Mutations at the interface of a nanobody with 6-carboxy-5,6,7,8-tetrahydropterin synthase

The starting design is a 113-residue nanobody that sets its three CDR loops and part of its framework against strands, loops and a helix of 6-carboxy-5,6,7,8-tetrahydropterin synthase from the PVC group. All structures and binding effects here are computed, not measured, and may be mistaken.

Target sequence: MKISKEFDWEMAHRLLDHESGCRNMHGHSYRMELEIEGEPDESGMIVDFDQVSKILRPLIAELDHSFLCDERDAVLIAFLREQDMKHKVVPFRTTVENLCTYFAGHLQTALAPISNVQGFSMRIYETARNSAVVDVKLREE

Starting nanobody: DVQLQASGGGSVQAGGSLRLSCVASQNIFETSIAGWYRQVPGSQRERVALIVGAFTNYAGSVEGRFTISRDNAKNSIYLQMNNLKPEDSAVYYCRAFVEDDYWGQGTQVTVSS

The predicted pose of the binder on its target:
């Protein structure tokens, strides 16, 4: 059995590009589609949606209306600090693939103790047409 | 080299409205952190509003009264200023930050009580 939940946020980022020497800023309306697979427990739930929200909403709140910065982008980080603008520094290139892996890693850790959860699929859209998907199995067949 | 030209300033009574424009010589606003700053004599320039993609950011003192927008076809950004107060009086500068930092020459806004 599968249950689903969606999240969204507004975020800006850029990717470091040495080829042109130009680093273009991108701002997106991100959307996460989450499917959790498992068997209902004695309460009739696979997992409480409020519990899923408690895991993911704090992470989303750090990113919402904010800049996500690759730690190697010293120029952008210095600018945002000088302007007193909300940002988060991460140790990876801010691709949608890496962002999806970041969120999926946090959810995997939080759901691992819940024995009736078999796994989940997380898709993050950076535009209406461009997305990344991570599928996580928490239990052996 | 990119040139930014700000316009639309003037004098208005408190409660009035103005719309500022900034035109770039090249298409730069779509791919930059773009926005408006203001400065009163003896103070540093302060951020008023920024735009990147659909994402906007406002100083607390102007939120709800000012609106930044971008028209990529006209290589322009705008600042709609409503319910103006005497403390909004300043020289307003447009800015585009990418790798290089581009500033407009400024446009004076004067709000009388």
């Amino acid at each position: 059995m599968k249950i689903s939940k969606e999240f969204d946020w507004e975020m800006a980022h850029r990717l470091l590009d040495h080829e042109s020497g130009c680093r273009n800023m991108h701002g997106h309306s991100y959307r996460m589609e989450l499917e959790i697979e498992g068997e209902p427990d004695e309460s009739g739930m696979i997992v409480d949606f409020d519990q899923v929200s408690k895991i993911l909403r704090p992470l989303i709140a750090e990113l919402d209306h904010s800049f996500l910065c690759d730690e190697r982008d010293a120029v952008l980080i210095a600018f945002l600090r000088e302007q007193d603008m909300k940002h988060k520094v991460v140790p990876f290139r801010t691709t949608v693939e890496n962002l999806c892996t970041y969120f999926a890693g946090h959810l995997q850790t939080a759901l691992a103790p819940i024995s009736n959860v078999q796994g989940f699929s997380m898709r993050i859209y950076e535009t209406a047409r461009n997305s990344a998907v991570v599928d996580v199995k928490l239990r052996e067949e | 080299d990119v040139q930014l030209q700000a316009s639309g300033g003037g004098s208005v009574q408190a409660g009035g409205s103005l719309r500022l424009s900034c035109v770039a010589s090249q298409n730069i606003f779509e791919t930059s952190i773009a926005g408006w700053y203001r400065q009163v004599p003896g103070s540093q320039r302060e951020r008023v509003a920024l735009i990147v993609g659909a994402f906007t950011n406002y100083a607390g003192s102007v939120e709800g009264r000012f609106t930044i927008s971008r028209d990529n076809a006209k290589n322009s950004i705008y600042l709609q200023m409503n319910n103006l107060k005497p403390e909004d009086s300043a020289v307003y500068y447009c800015r585009a930050f990418v790798e290089d930092d581009y500033w407009g020459q400024g446009t004076q806004v004067t709000v009388s009580s």

Numbering is sequential along each chain, without an antibody scheme, and residues belong to the binder unless labelled as the target's. I33 and V52 share target M25 and F67, beside F55 on target H65 and F67. I33, R95 and F97 meet target F79, R47 and L50 cover target M85, and Y37 hydrogen-bonds to target Q83. T31 and E99 hold the target loop spanning R23 to M25. This design is the first lead.

Design 1 carries L50->R, replacing a leucine that rests on target M85. The predicted verdict is greatly reduced binding. No reliable pose emerges, but a charged side chain probably suits this nonpolar patch poorly.

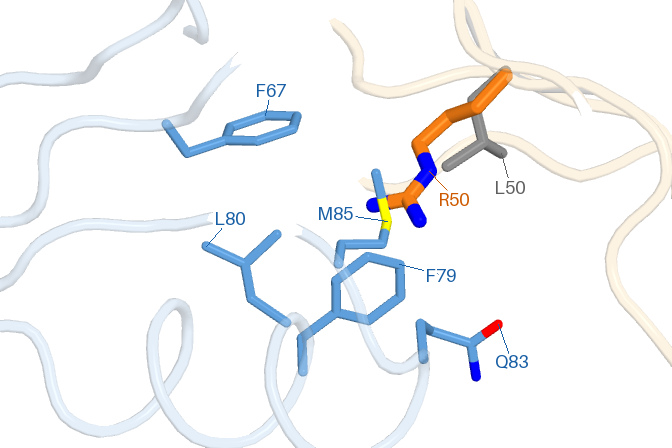
L50->R laid onto the earlier pose near target F67, F79 and M85, with the old side chain gray, the new one orange and target residues blue. In every panel, a dashed line is a polar contact in that particular model; the text counts only contacts that most of the models share.

Design 2 combines A54->T/F55->L/F97->W. A54 grazes target G27, F55 lies on target H65 and F67, and F97 meets target F79. Against the current lead, the set is predicted to make a far poorer binder. Its placement is uncertain, and no single mutation can be blamed.

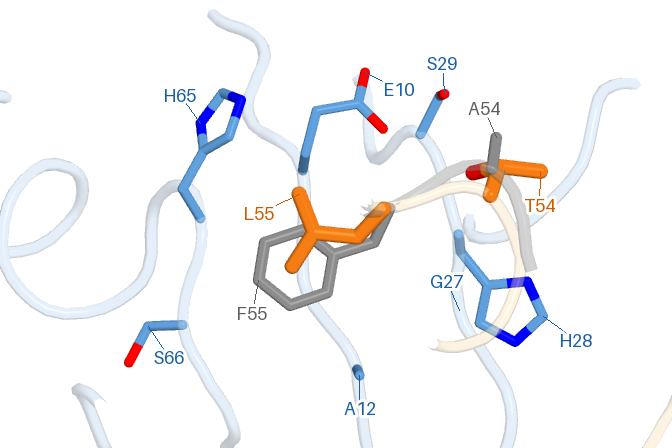
A54->T/F55->L laid onto the earlier pose near target G27, S29 and H65.

Design 3 makes F55->V alone, at the CDR2 contact with target H65 and F67. The mutation likely disfavors complex formation. The model gives no dependable pose, though valine may be too short to fill the site.

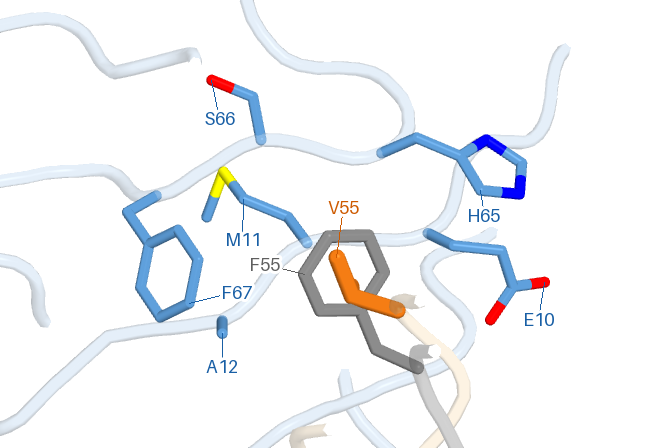
F55->V beside target A12, H65 and F67.

Design 4 alters CDR1 with T31->S/I33->M. T31 touches target N24 and shares a backbone hydrogen bond with target M25, while I33 sits among target M25, F67 and F79. Modelled binding is severely impaired. With no settled pose, a disturbed fit in that hydrophobic cluster is only one possibility.

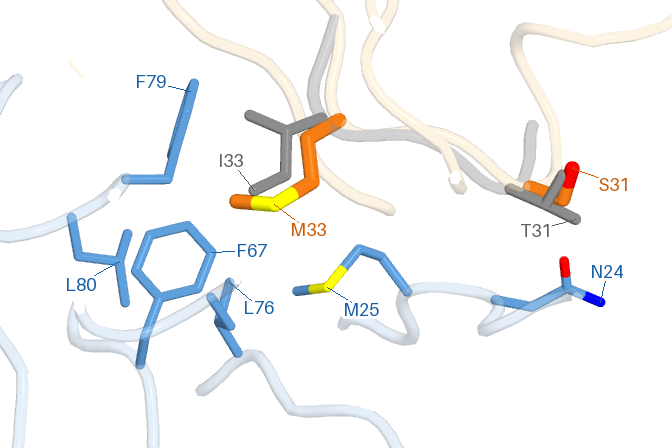
T31->S/I33->M laid onto the earlier pose near target N24, M25, F67 and F79.

Design 5 introduces T31->S/L50->Y/F55->L, at positions touching the target at N24 and M25, at M85, and at H65 and F67, respectively. The sequence is expected to bind much more loosely. It cannot be placed reliably, leaving the cause open, and the starting design remains the current lead.

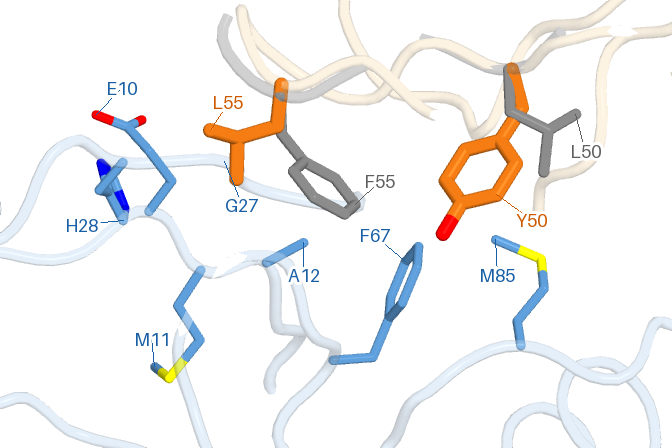
L50->Y/F55->L laid onto the earlier pose near target A12, F67 and M85.

Design 6 carries T31->N/F97->W/E99->N. T31 lies against target N24 and M25, F97 meets target F79, and E99 forms a salt bridge with target R23. The computed verdict is improved binding, and all three are carried forward. N31 keeps the threonine's contacts, W97 covers target V75 and L76 as well as F79, and N99 trades the salt bridge for a hydrogen bond to target R14. Elsewhere, V52 reaches target H26, F55 reaches target E10, and A54 gains a backbone hydrogen bond with target G27. The larger indole plausibly buries more of the helix, although this design cannot apportion credit.

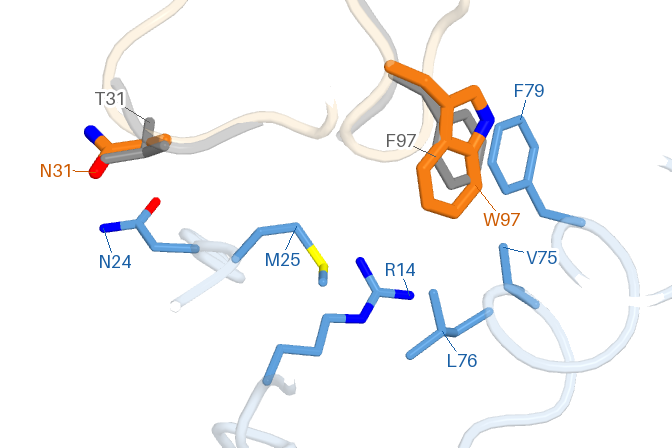
T31->N/F97->W with target N24, M25, V75, L76 and F79.

Design 7 makes G53->Y/F55->Y. G53 just brushes target G27, and F55 now nestles among target E10, M11, A12, G27, H65 and F67. The pair is predicted to give a much poorer binder than the current lead. No trustworthy pose results, but two tyrosines may crowd a turn lying close to the target backbone.

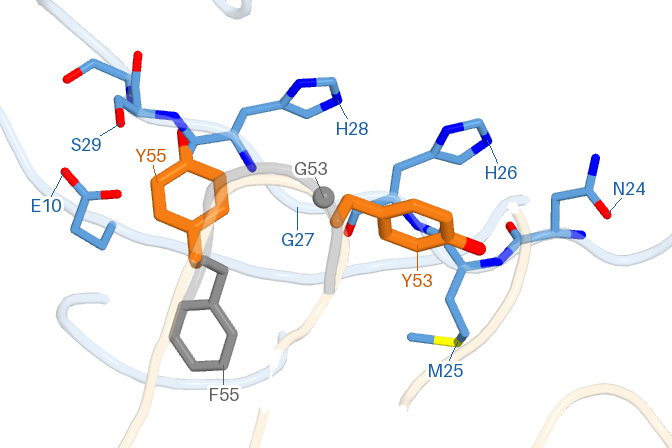
G53->Y/F55->Y laid onto the earlier pose near target E10, H26, G27 and H28.

Design 8 applies L50->I to the leucine on target M85. The mutation likely favors complex formation, and it joins the current lead. I50 retains target M85 and adds target F67. Branching nearer the backbone seems to fit this patch better while preserving the nonpolar character that arginine lacks.

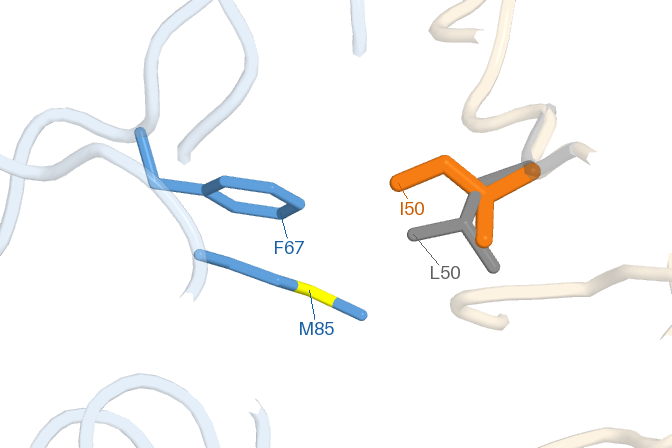
L50->I with target F67 and M85.

Design 9 isolates F55->L, where the ring contacts target E10, M11, A12, H65 and F67. Predicted binding is impaired. L55 keeps the middle three but loses target E10 and F67, suggesting that hydrophobicity is insufficient without reach.

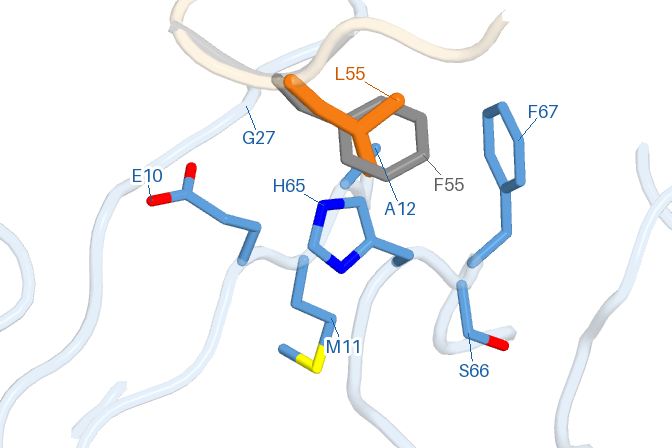
F55->L among target E10, M11, A12, H65 and F67.

Design 10 combines F55->M/N57->Q, replacing the same ring and an asparagine that only skims target H65. The sequence is expected to bind more tightly and becomes the current lead. M55 keeps all five of the ring's partners and adds target S66. Q57 hydrogen-bonds to the backbone of target H65 and K86 and leans on the latter. I33 also gains target M85, A54 gains target S29, and R47 bonds to the backbone of target D84. Long, flexible methionine may span the site as valine and leucine cannot.

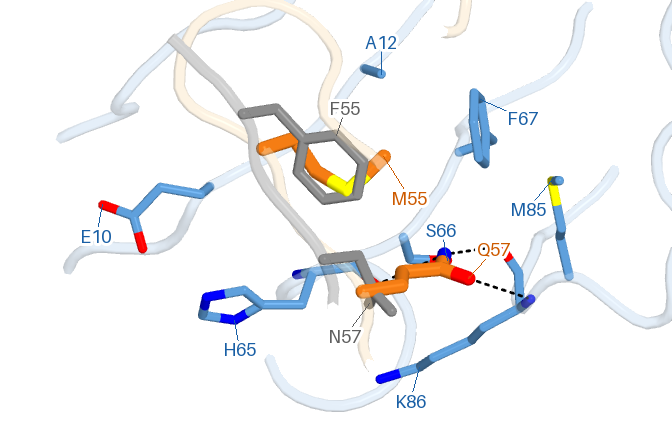
F55->M/N57->Q with target E10, H65, S66, F67 and K86.

Design 11 introduces I33->F/T56->E/N99->D. I33 sits among target M25, F67, F79 and M85, T56 scarcely meets target H65, and N99 bonds to target R14 while touching target R23. The predicted verdict is sharply reduced binding. The pose is unresolved, so crowding by the new ring cannot be separated from the effects of two added negative charges.

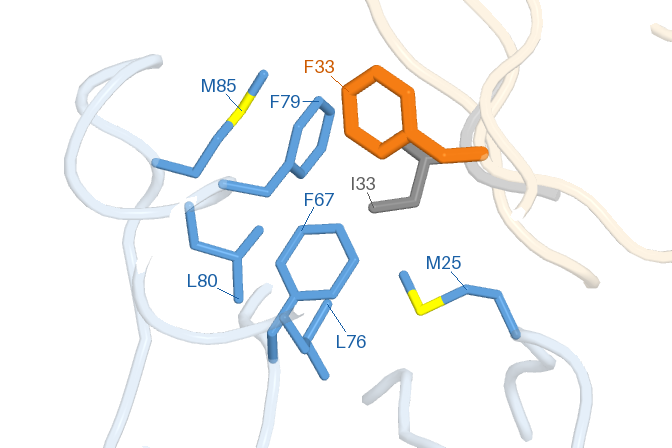
I33->F among target M25, F67, F79 and M85.

Design 12 makes the reversion Q57->N, shortening the side chain that bridges target H65 and K86. It is predicted to leave the binder about unchanged, and the current lead keeps Q57. N57 bonds only to the backbone of target H65, and the contacts of I33, Y37 and M55 with target M85, Q83 and S66, respectively, lapse. These contacts appear dispensable, and methionine probably supplies most of the gain in design 10.

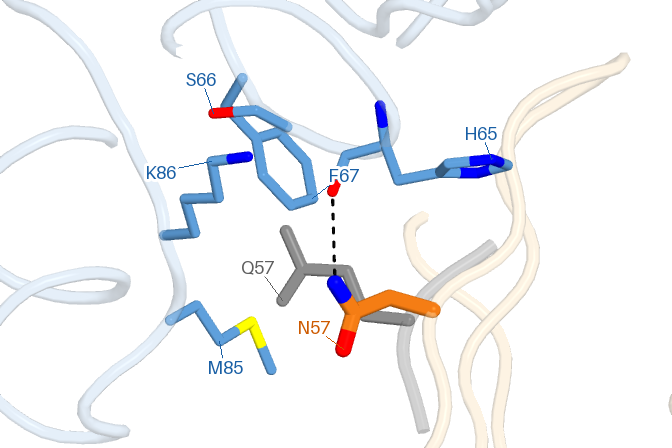
Q57->N near target H65, S66 and K86.

Design 13 carries Q57->I/V98->E. Q57 bonds to the target backbone at H65 and K86, and V98 rests on target R23. The pair likely strongly disfavors complex formation. The nanobody adopts a different pose, with I57 on target F92, N98 and T101, and E98 grazing target H106. Lost hydrogen bonding or the new charge could be unsettling the original arrangement.

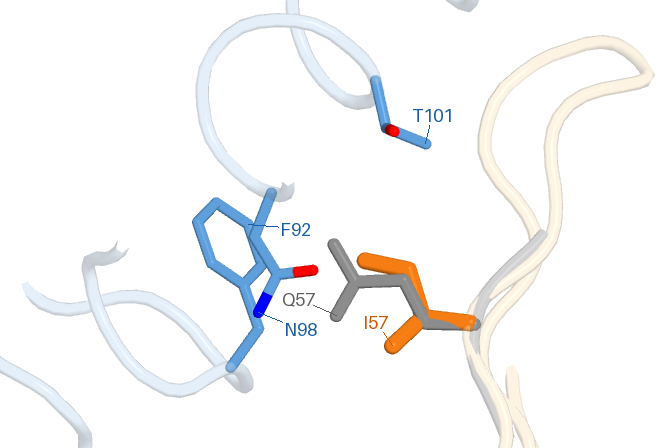
Q57->I near target F92, N98 and T101, with the old binder laid onto the new pose.

Design 14 makes R95->K, where arginine lies on target F79 and hydrogen-bonds to target Q83. Computed binding is heavily impaired. K95 hardly reaches either partner, and V98 loses target R23. Since the charge is conserved, the flat guanidinium group, able both to cover a ring and to donate hydrogen bonds, is probably what matters.

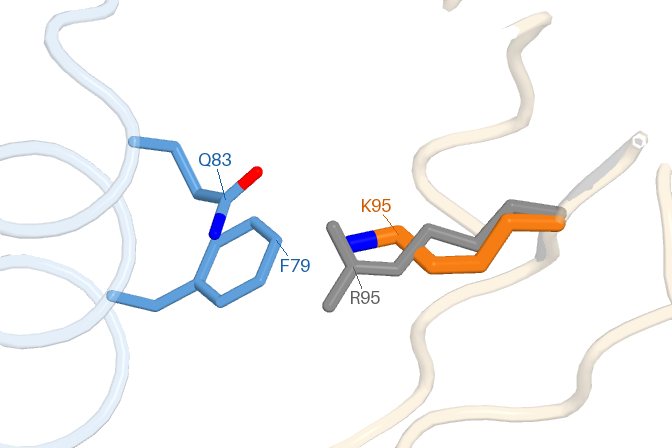
R95->K with target F79 and Q83.

Design 15 applies N99->T to the residue engaging target R14 and R23. The sequence is predicted to bind more loosely. T99 loses both and makes only glancing contact with target C22, presumably because its hydroxyl cannot reach as far as the amide.

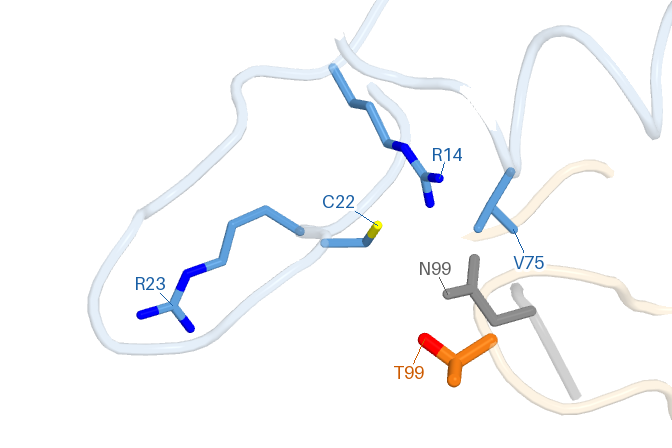
N99->T near target R14, C22 and R23.

Design 16 combines V52->L/A54->Q/W97->F. V52 contacts target A12, M25, H26 and F67, A54 lies along target G27 to S29, and W97 covers target V75, L76 and F79. The modelled verdict is greatly reduced binding. L52 loses target F67, Q54 gives up the backbone hydrogen bond and touches target E10 instead, and F97 keeps only target F79. I33 and V98 also part from target M85 and R23, respectively. Bulkier side chains may push CDR2 off the strand, but the effects are entangled.

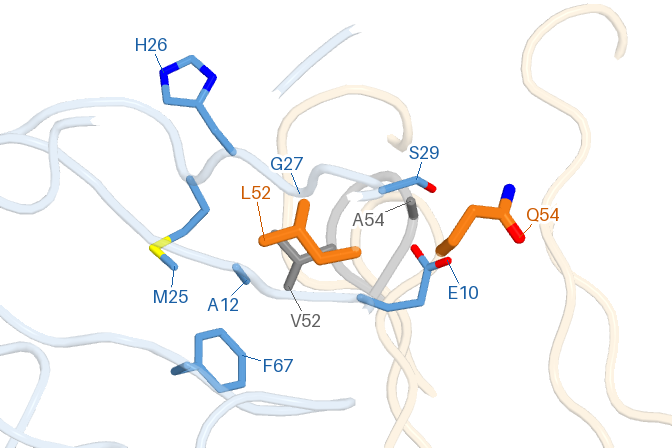
V52->L/A54->Q with target E10, A12, M25, G27 and F67.

Design 17 makes W97->F alone, at the contact with target V75, L76 and F79. It is predicted to leave a poorer binder than the current lead. F97 again holds only target F79, while I33 and I50 lose target M85 and M55 loses target S66. Added packing of Y37 on target Q83 and a V98 backbone bond to target R14 apparently do not compensate. This supports a role for the indole in design 6 and suggests that the CDR2 mutations deepen the loss in design 16.

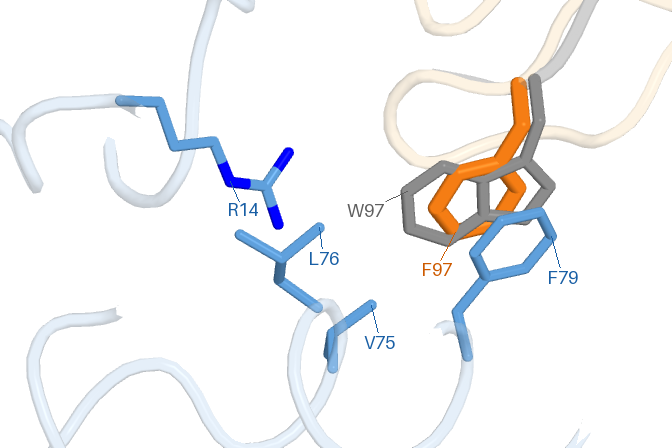
W97->F with target R14, V75, L76 and F79.

The best overall is design 10, carrying T31->N/L50->I/F55->M/N57->Q/F97->W/E99->N. It is predicted to bind far better than the start, with a confidently modelled interface.

Final nanobody: DVQLQASGGGSVQAGGSLRLSCVASQNIFENSIAGWYRQVPGSQRERVAIIVGAMTQYAGSVEGRFTISRDNAKNSIYLQMNNLKPEDSAVYYCRAWVNDDYWGQGTQVTVSS

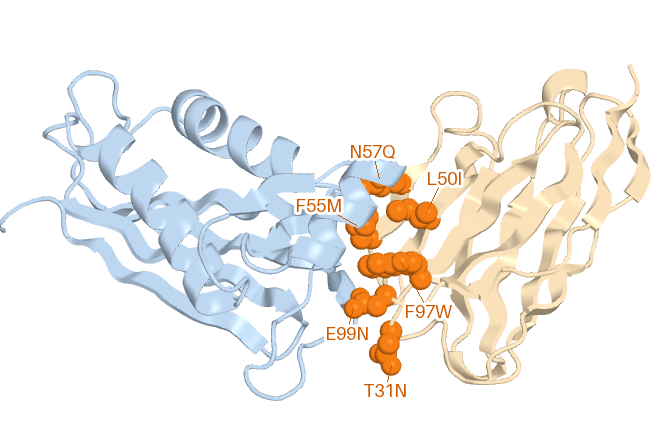
The final complex, with the target pale blue, the binder pale orange and side chains that differ from the start as orange spheres.

The predictions favor a closely fitted nonpolar core over target M25, F67 and M85, supplied by I33, I50 and V52. Position 55 needs reach across the target site from E10 to F67, best provided by methionine among the residues tried. On the target helix, the models prefer tryptophan at 97 and arginine at 95. Around this core they favor an amide at 99 for target R14 and accept either amide at 57. N31 and the small A54 pair with the target backbone, though neither position is tested alone.

The substitutions to avoid on this evidence are arginine at 50, valine or leucine at 55, lysine at 95, phenylalanine at 97 and threonine at 99. Added bulk at 33 or at 52 to 54 also looks unfavorable, but appears only alongside other mutations.